Biochemist: The target is a bacterial peroxiredoxin: MASCIQTSVEHQAEPARDGMFIHISEGYNDAHRALMALKMASIMADDKDVLIYMDIQAVNLLVKGSEDLTHEGFESAQTYIKQLLDMEVGIYACPTCLKVAGFEPDDLMEGIQTAQKDKFFNFTKGRIITLDY

The starting design is a 73-residue minibinder: RFQRMRFSDGYVLYVYRVRDGDRYYFYMIVVRPDGSYSYFVLYMRKESFLYFMASLFGDEVDYDELERFFFRR

A model of the two together, with the target as the first chain:
């Protein structure tokens, strides 16, 4: 005897927003690519759950007193970062990469945090798309 | 073939990696302490993946241990 009604309950849930995990490894070594990633994050944050993870060269953009990053056709890195923080987008630095660059977490700009497991694995309830810059 | 790591806070990660030039696809099932799970796909260089894992689980494993676990035969 087949049952055809057991799946209808599962379809009543409202759709979760999809997430976008944006990984940035470039900084002063490739301003165009780094700023493209930050711009993409600001565009997508309007209707996606966005998380930004910055490692290797990109951590240098996140410390207090750092020189702003600019490239023709883009806003500056610090402009995008302010916009993203105002939109409550999480921006996270690799703590090991900070140390390698000669910094500590306290050197991070206000609102920027080091990587956190619970944030990374719970920032969205939807599907996750990863972009690697 | 996937590799499994269990962490003391209750997270369990299943990772299957496929090499693509100087990068890898890391197909992950992330099981939270409450038993819920998500699929998470990363596309990045080996070094970024190791830093990513060390950033999140660095109290339990370091970069060199992660490299041996995921990339050693």

Where does it sit?

Structural biologist: Its fourth strand pairs with target Thr130, while its first helix and its sheet cover target Phe21, Tyr53, Phe120 and Phe121, near Lys117. All structures and binding outcomes here are computed predictions, not measurements.

Biochemist: Each step starts from the parent sequence, the best design so far. First come binder Tyr11 to Ser and Ser55 to Asp. Tyr11 touches target Lys117 and Phe121; Ser55 touches target Pro95.

Structural biologist: The design ranks far worse and cannot be placed reliably. Lost aromatic packing or a poorly accommodated charge could be responsible.

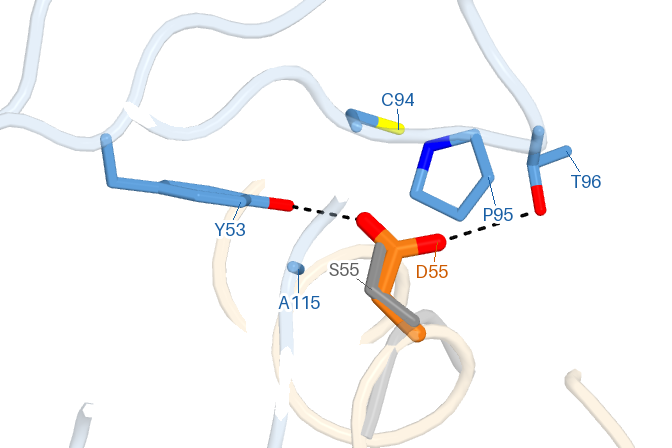
Ser55 to Asp near target Pro95, with the old side chain gray, the new orange and target residues blue. In every panel, a dashed line is a polar contact in that particular model; the discussion ignores those that don't recur across predictions.

Biochemist: What about Ser48 to Asp and Leu56 to Pro, in the helix? Ser48 hydrogen-bonds to target Ser25 and Asp55; Leu56 lies against target Lys117, Phe120 and Phe121.

Structural biologist: They are predicted to be very harmful, leaving no dependable binding arrangement. Aspartate may repel target Asp55, and proline may disrupt the helix.

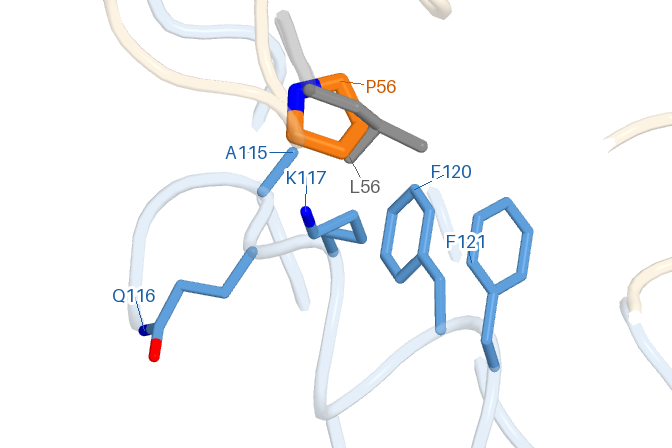
Leu56 to Pro near target Lys117, Phe120 and Phe121.

Biochemist: And Ser55 to Phe, beside target Pro95, with that same Leu56 to Asp?

Structural biologist: The modelled interaction gets weaker. Phe55 reaches target Ala115 and Phe120, and Asp56 forms a salt bridge with target Lys117, apparently too little to offset leucine's lost hydrophobic contacts.

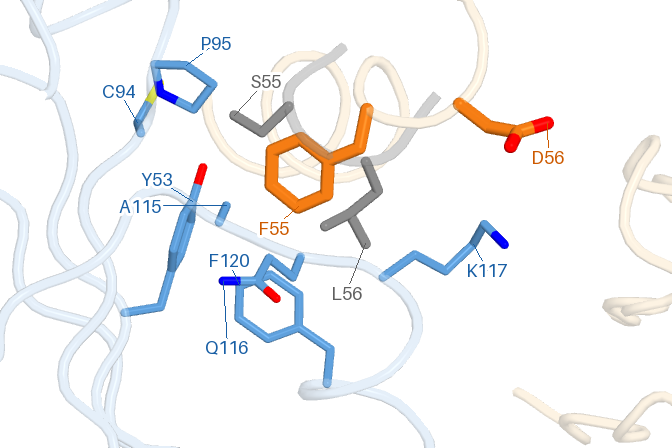
Ser55 to Phe and Leu56 to Asp near target Ala115, Lys117 and Phe120.

Biochemist: Next are Tyr11 to Leu, over target Lys117 and Phe121, and Val41 to Glu, where the backbone bonds to target Thr130.

Structural biologist: This ranks worse, although those contacts persist and Glu41 pairs with target Arg127. Losses elsewhere may matter: binder Arg32 releases target Asn122, and binder Tyr51 leaves target Ile56.

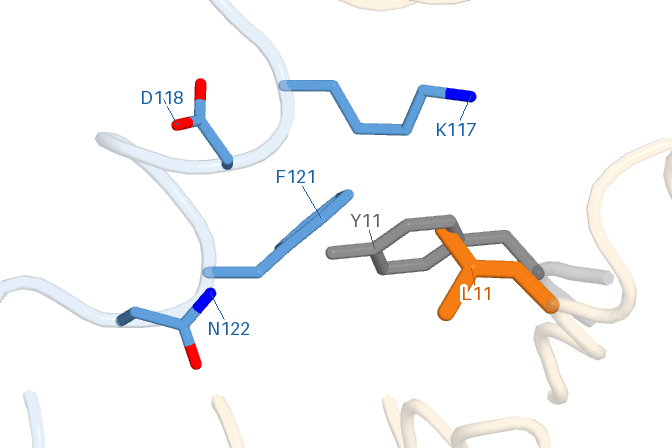
Tyr11 to Leu near target Lys117 and Phe121.

Biochemist: How about Tyr39 to Asp and Phe57 to Trp? Tyr39 grazes target Ile128; helical Phe57 meets target Lys117 and Phe121.

Structural biologist: The pair is predicted to be helpful and enters the parent sequence. Asp39 makes no lasting contact, while Trp57 keeps both partners. Its larger ring may cover them better, but either replacement could account for the gain.

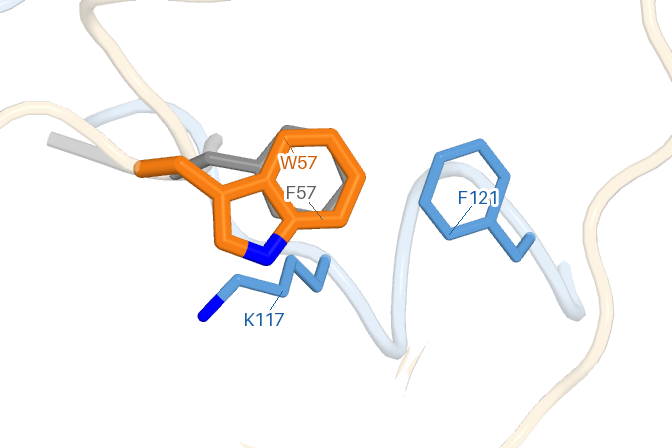
Phe57 to Trp near target Lys117 and Phe121.

Biochemist: Then Arg32 to Tyr and Asp62 to Ser? Arg32, on the third strand, hydrogen-bonds to target Asn122 and the Phe121 backbone; loop residue Asp62 has no steady partner.

Structural biologist: The modelled interaction gets much weaker. Tyr32 keeps the backbone bond and rests on target Phe121, but the Asn122 bond goes and binder Tyr11 leaves Phe121. Neither replacement can be blamed alone.

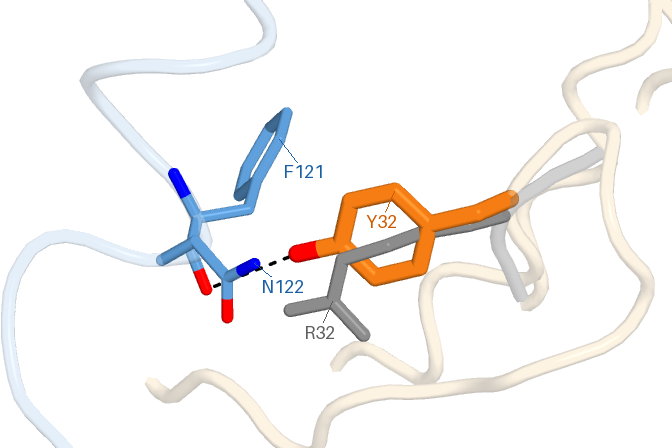
Arg32 to Tyr near target Phe121 and Asn122.

Biochemist: Suppose Arg32 to Tyr comes instead with Met5 to Ile, on the first strand and off the interface?

Structural biologist: That is predicted to be harmless, with no real gain, so the parent sequence stays. Tyr32 contacts target Phe121, Thr124 and Lys125, so added contacts need not improve the ranking.

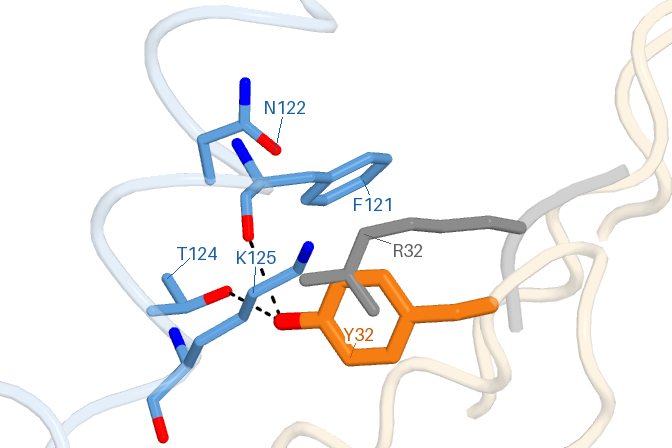
Arg32 to Tyr near target Phe121, Thr124 and Lys125.

Biochemist: In the helix, what of Glu47 to Trp and Tyr51 to His? Glu47 brushes target Ile56; Tyr51 covers target Cys94, Thr96 and Cys97.

Structural biologist: The variant badly underperforms in silico. Trp47 finds no stable partner and His51 retains only Cys97, suggesting that the smaller ring cannot span this patch.

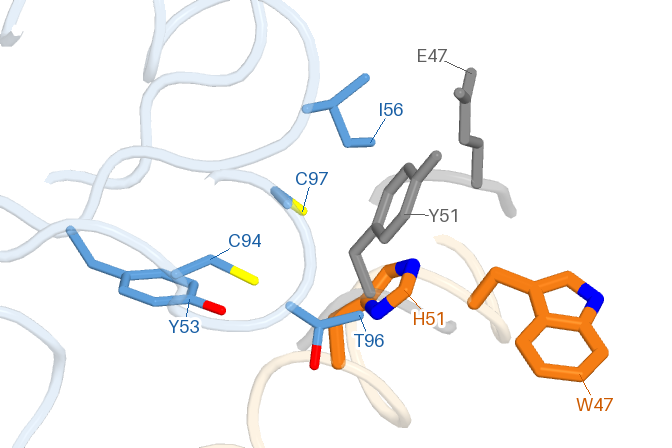
Tyr51 to His and Glu47 to Trp near target Ile56, Cys94, Thr96 and Cys97.

Biochemist: And Tyr11 to Ser with Trp57 to Phe? Both old rings touch target Lys117 and Phe121.

Structural biologist: It ranks far worse. Ser11 loses contact and Phe57 keeps only Lys117, so uncovering Phe121 is a likely cause.

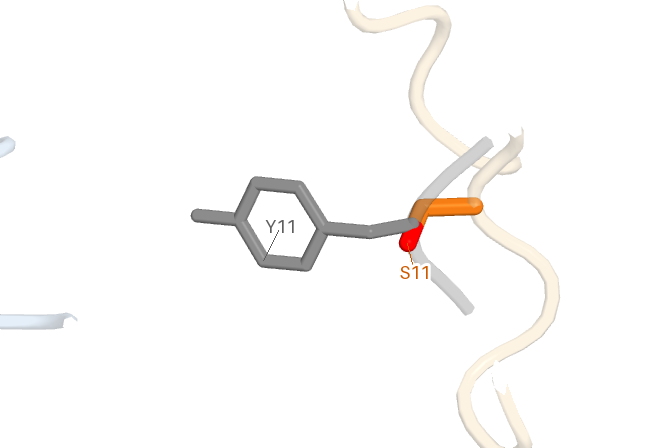
Tyr11 to Ser, with the old binder laid onto the new pose.

Biochemist: Now Arg32 to Phe and Glu47 to Phe, changing the hydrogen-bond donor to target Phe121 and Asn122 and the residue skimming target Ile56?

Structural biologist: Together they are predicted to be very harmful. The new rings reach those same residues, but binder Tyr11 loses target Phe121 and binder Tyr51 loses target Cys94, perhaps outweighing the added packing.

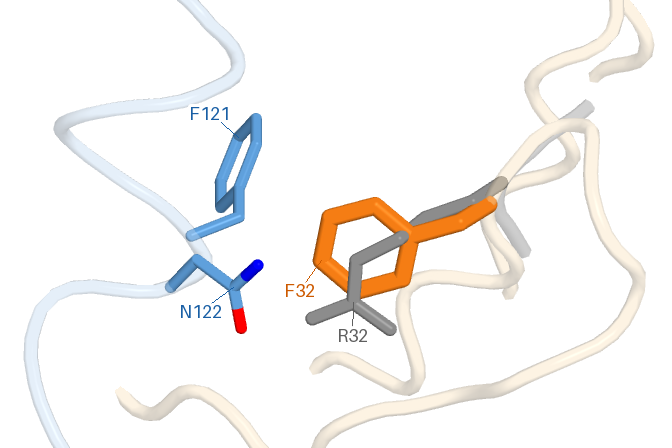
Arg32 to Phe near target Phe121 and Asn122.

Biochemist: In the sheet, Val18 to Ile and Val30 to Ile? Only Val30 touches the target, at Phe121.

Structural biologist: The ranking is essentially unchanged, and neither is kept. Ile30 still meets Phe121, so the extra carbon seems tolerated.

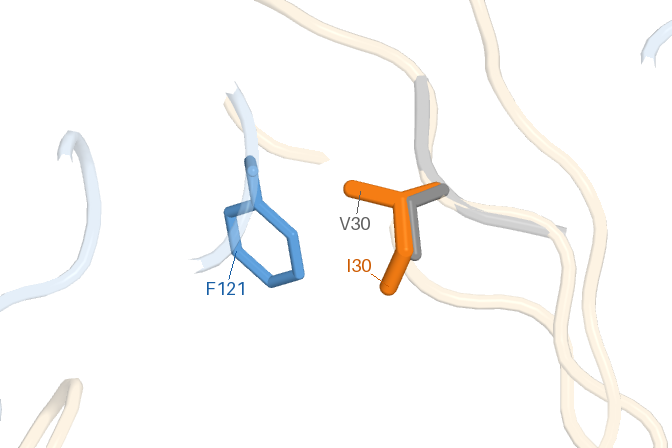
Val30 to Ile near target Phe121, with the old binder laid onto the new pose.

Biochemist: What if Arg32 to Tyr, beside target Phe121 and Asn122, accompanies Val61 to Ala, a loop position off the interface?

Structural biologist: The modelled interaction gets stronger, and both are carried forward. Tyr32 hydrogen-bonds to the target backbone at Phe121, Thr124 and Lys125. That may help, but this tyrosine has accompanied three different outcomes, so its companion replacement seems to matter.

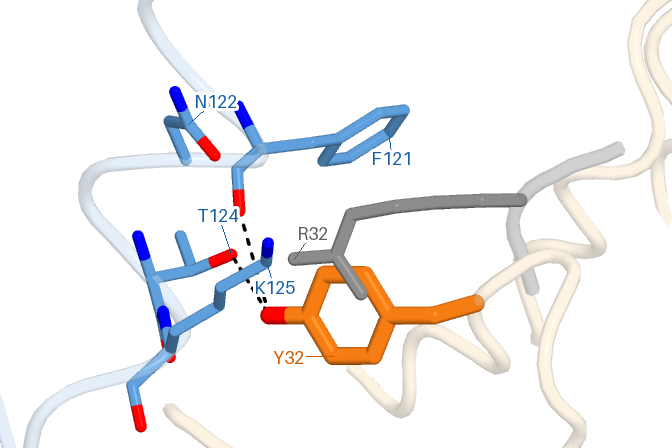
Arg32 to Tyr near target Phe121, Thr124 and Lys125.

Biochemist: Next, Met28 to Ser and Arg45 to Val? Strand residue Met28 lacks a regular target contact; loop residue Arg45 forms a salt bridge with target Glu26.

Structural biologist: This outperforms the parent sequence in silico and replaces it. Neither new residue holds the target, so the benefit may be indirect. Binder Tyr11, Met44 and Ser55 gain target Asn122, Phe21 and Ala115 respectively, although Tyr32 loses some hydrogen bonds.

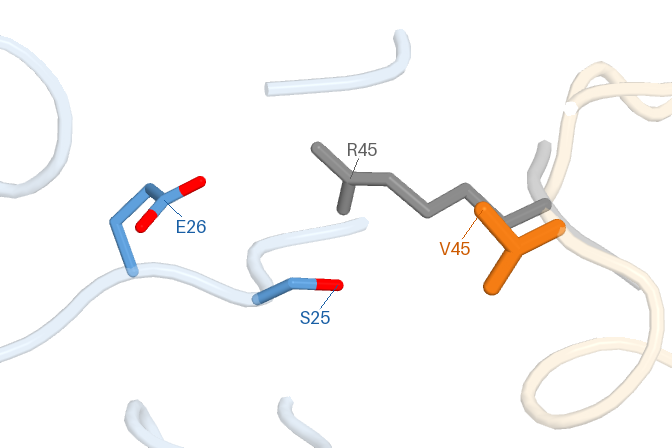
Arg45 to Val near target Ser25 and Glu26.

Biochemist: How do Phe7 to Trp and Leu56 to Tyr fare? Both old residues touch target Lys117, and Leu56 also meets target Phe120 and Phe121.

Structural biologist: They rank far worse. Trp7 hardly reaches Lys117, while Tyr56 gains target Tyr53, Ala115 and Gln116 but leaves Phe121. The larger rings may fit poorly.

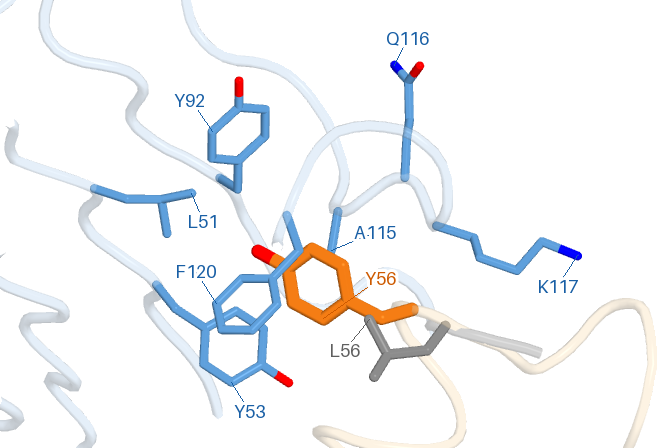
Leu56 to Tyr near target Tyr53, Ala115 and Phe120.

Biochemist: And Asp9 to Thr with Arg23 to Ser? The originals form salt bridges with target Lys117 and Asp132, respectively.

Structural biologist: The modelled interaction gets far weaker. Both bridges disappear, suggesting that at least one charge pair matters.

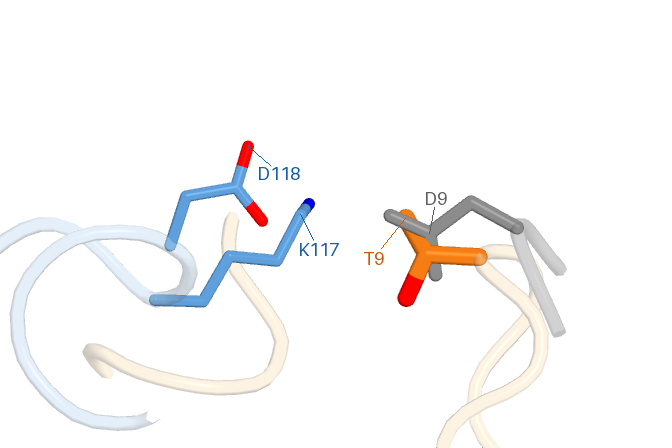
Asp9 to Thr near target Lys117 and Asp118.

Biochemist: What about Met44 to Asn and Ser55 to Met? Met44 sits against target Phe21 and His23, and Ser55 against target Pro95 and Ala115.

Structural biologist: This step is predicted to be very harmful. The binder shifts, with Asn44 meeting target Ile129 and Thr130 and Met55 adding target Tyr53. Lost nonpolar packing at 44 or crowding at 55 could explain it.

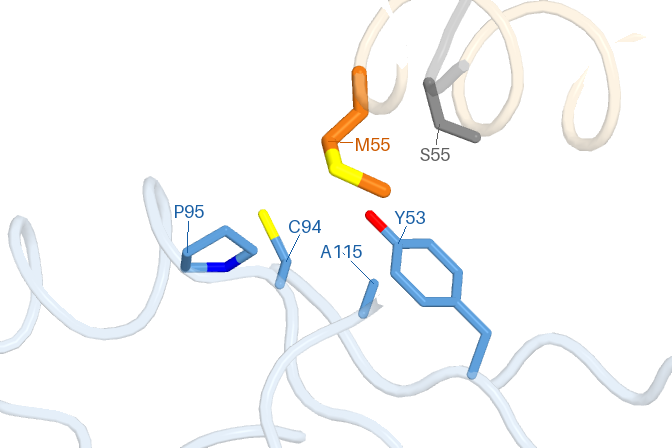
Ser55 to Met near target Tyr53, Pro95 and Ala115, with the old binder laid onto the new pose.

Biochemist: Then Phe7 to Tyr, by target Lys117, and Leu56 to Phe, by target Lys117, Phe120 and Phe121?

Structural biologist: The design underperforms in silico. Tyr7 loses contact, and Phe56 reaches target Tyr53 while leaving Lys117 and Phe121. As with tyrosine, a ring at 56 seems to settle away from leucine's spot.

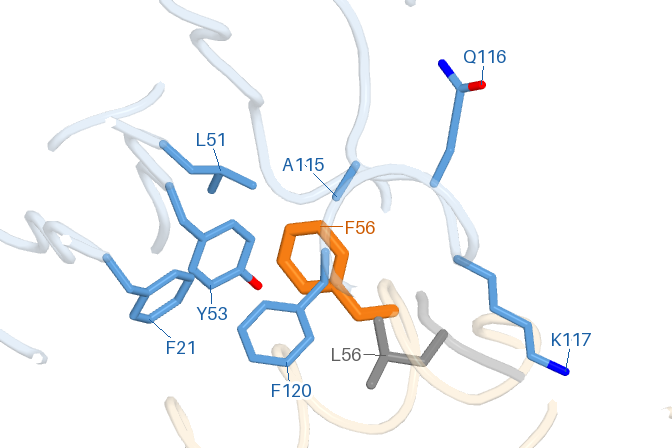
Leu56 to Phe near target Tyr53, Ala115 and Phe120.

Biochemist: And Phe7 to Ile, again by target Lys117, with Phe52 to Leu? Helical Phe52 nestles among target Phe21, Tyr53 and Phe120.

Structural biologist: That ranks far worse. Ile7 switches to target Phe121, and Leu52 keeps only Tyr53, probably underfilling the aromatic pocket.

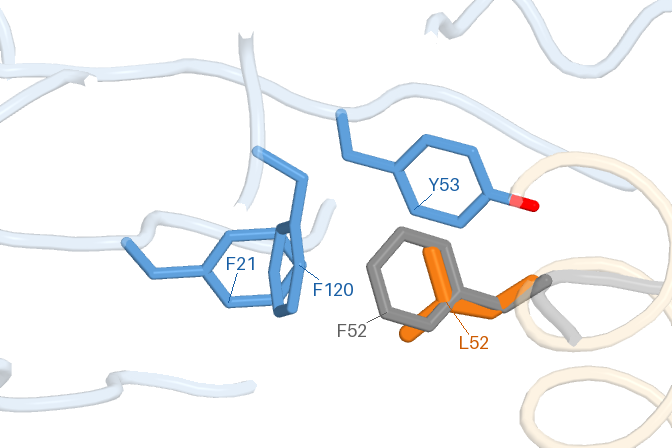
Phe52 to Leu near target Phe21, Tyr53 and Phe120.

Biochemist: What of Phe7 to Leu and Ser55 to Gln, at the contacts with target Lys117 and with target Pro95 and Ala115?

Structural biologist: The modelled interaction gets weaker. Leu7 moves to target Phe121 and Gln55 keeps serine's partners. Binder Met44 and Leu56 lose target Phe21 and Phe120 respectively, which may loosen the central packing.

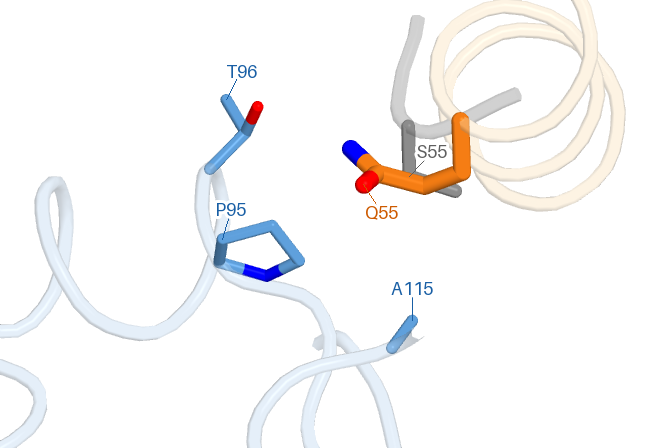
Ser55 to Gln near target Pro95 and Ala115.

Biochemist: Which design is best overall?

Structural biologist: The one combining Met28 to Ser, Arg32 to Tyr, Tyr39 to Asp, Arg45 to Val, Phe57 to Trp and Val61 to Ala. It ranks far better than the start, with a confidently predicted interface: RFQRMRFSDGYVLYVYRVRDGDRYYFYSIVVYPDGSYSDFVLYMVKESFLYFMASLWGDEADYDELERFFFRR

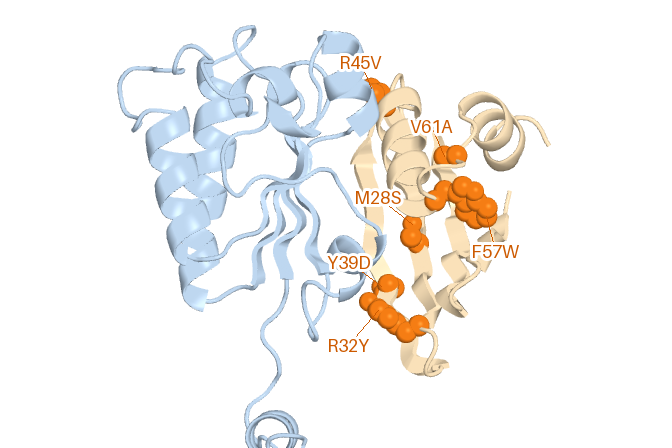
The final complex, with the target pale blue, the binder pale orange and changed side chains as orange spheres.

Biochemist: So what does this target want from a binder?

Structural biologist: The predictions favor hydrophobic cover for its aromatic patch: binder Phe52 and Leu56 centrally, Phe40, Leu42 and Met44 alongside, and Tyr11, Val30 and Tyr32 around target Phe121. They also favor binder Tyr51 over the target cysteines, Phe7 against target Lys117, a backbone bond from Val41 to target Thr130, and complementary charges at binder Asp9 and Arg23.

They disfavor smaller side chains at binder positions 11, 51 and 52, bulk or charge at 55, and proline, aspartate or aromatic rings at 56. Because the replacements come in pairs, each preference remains an inference.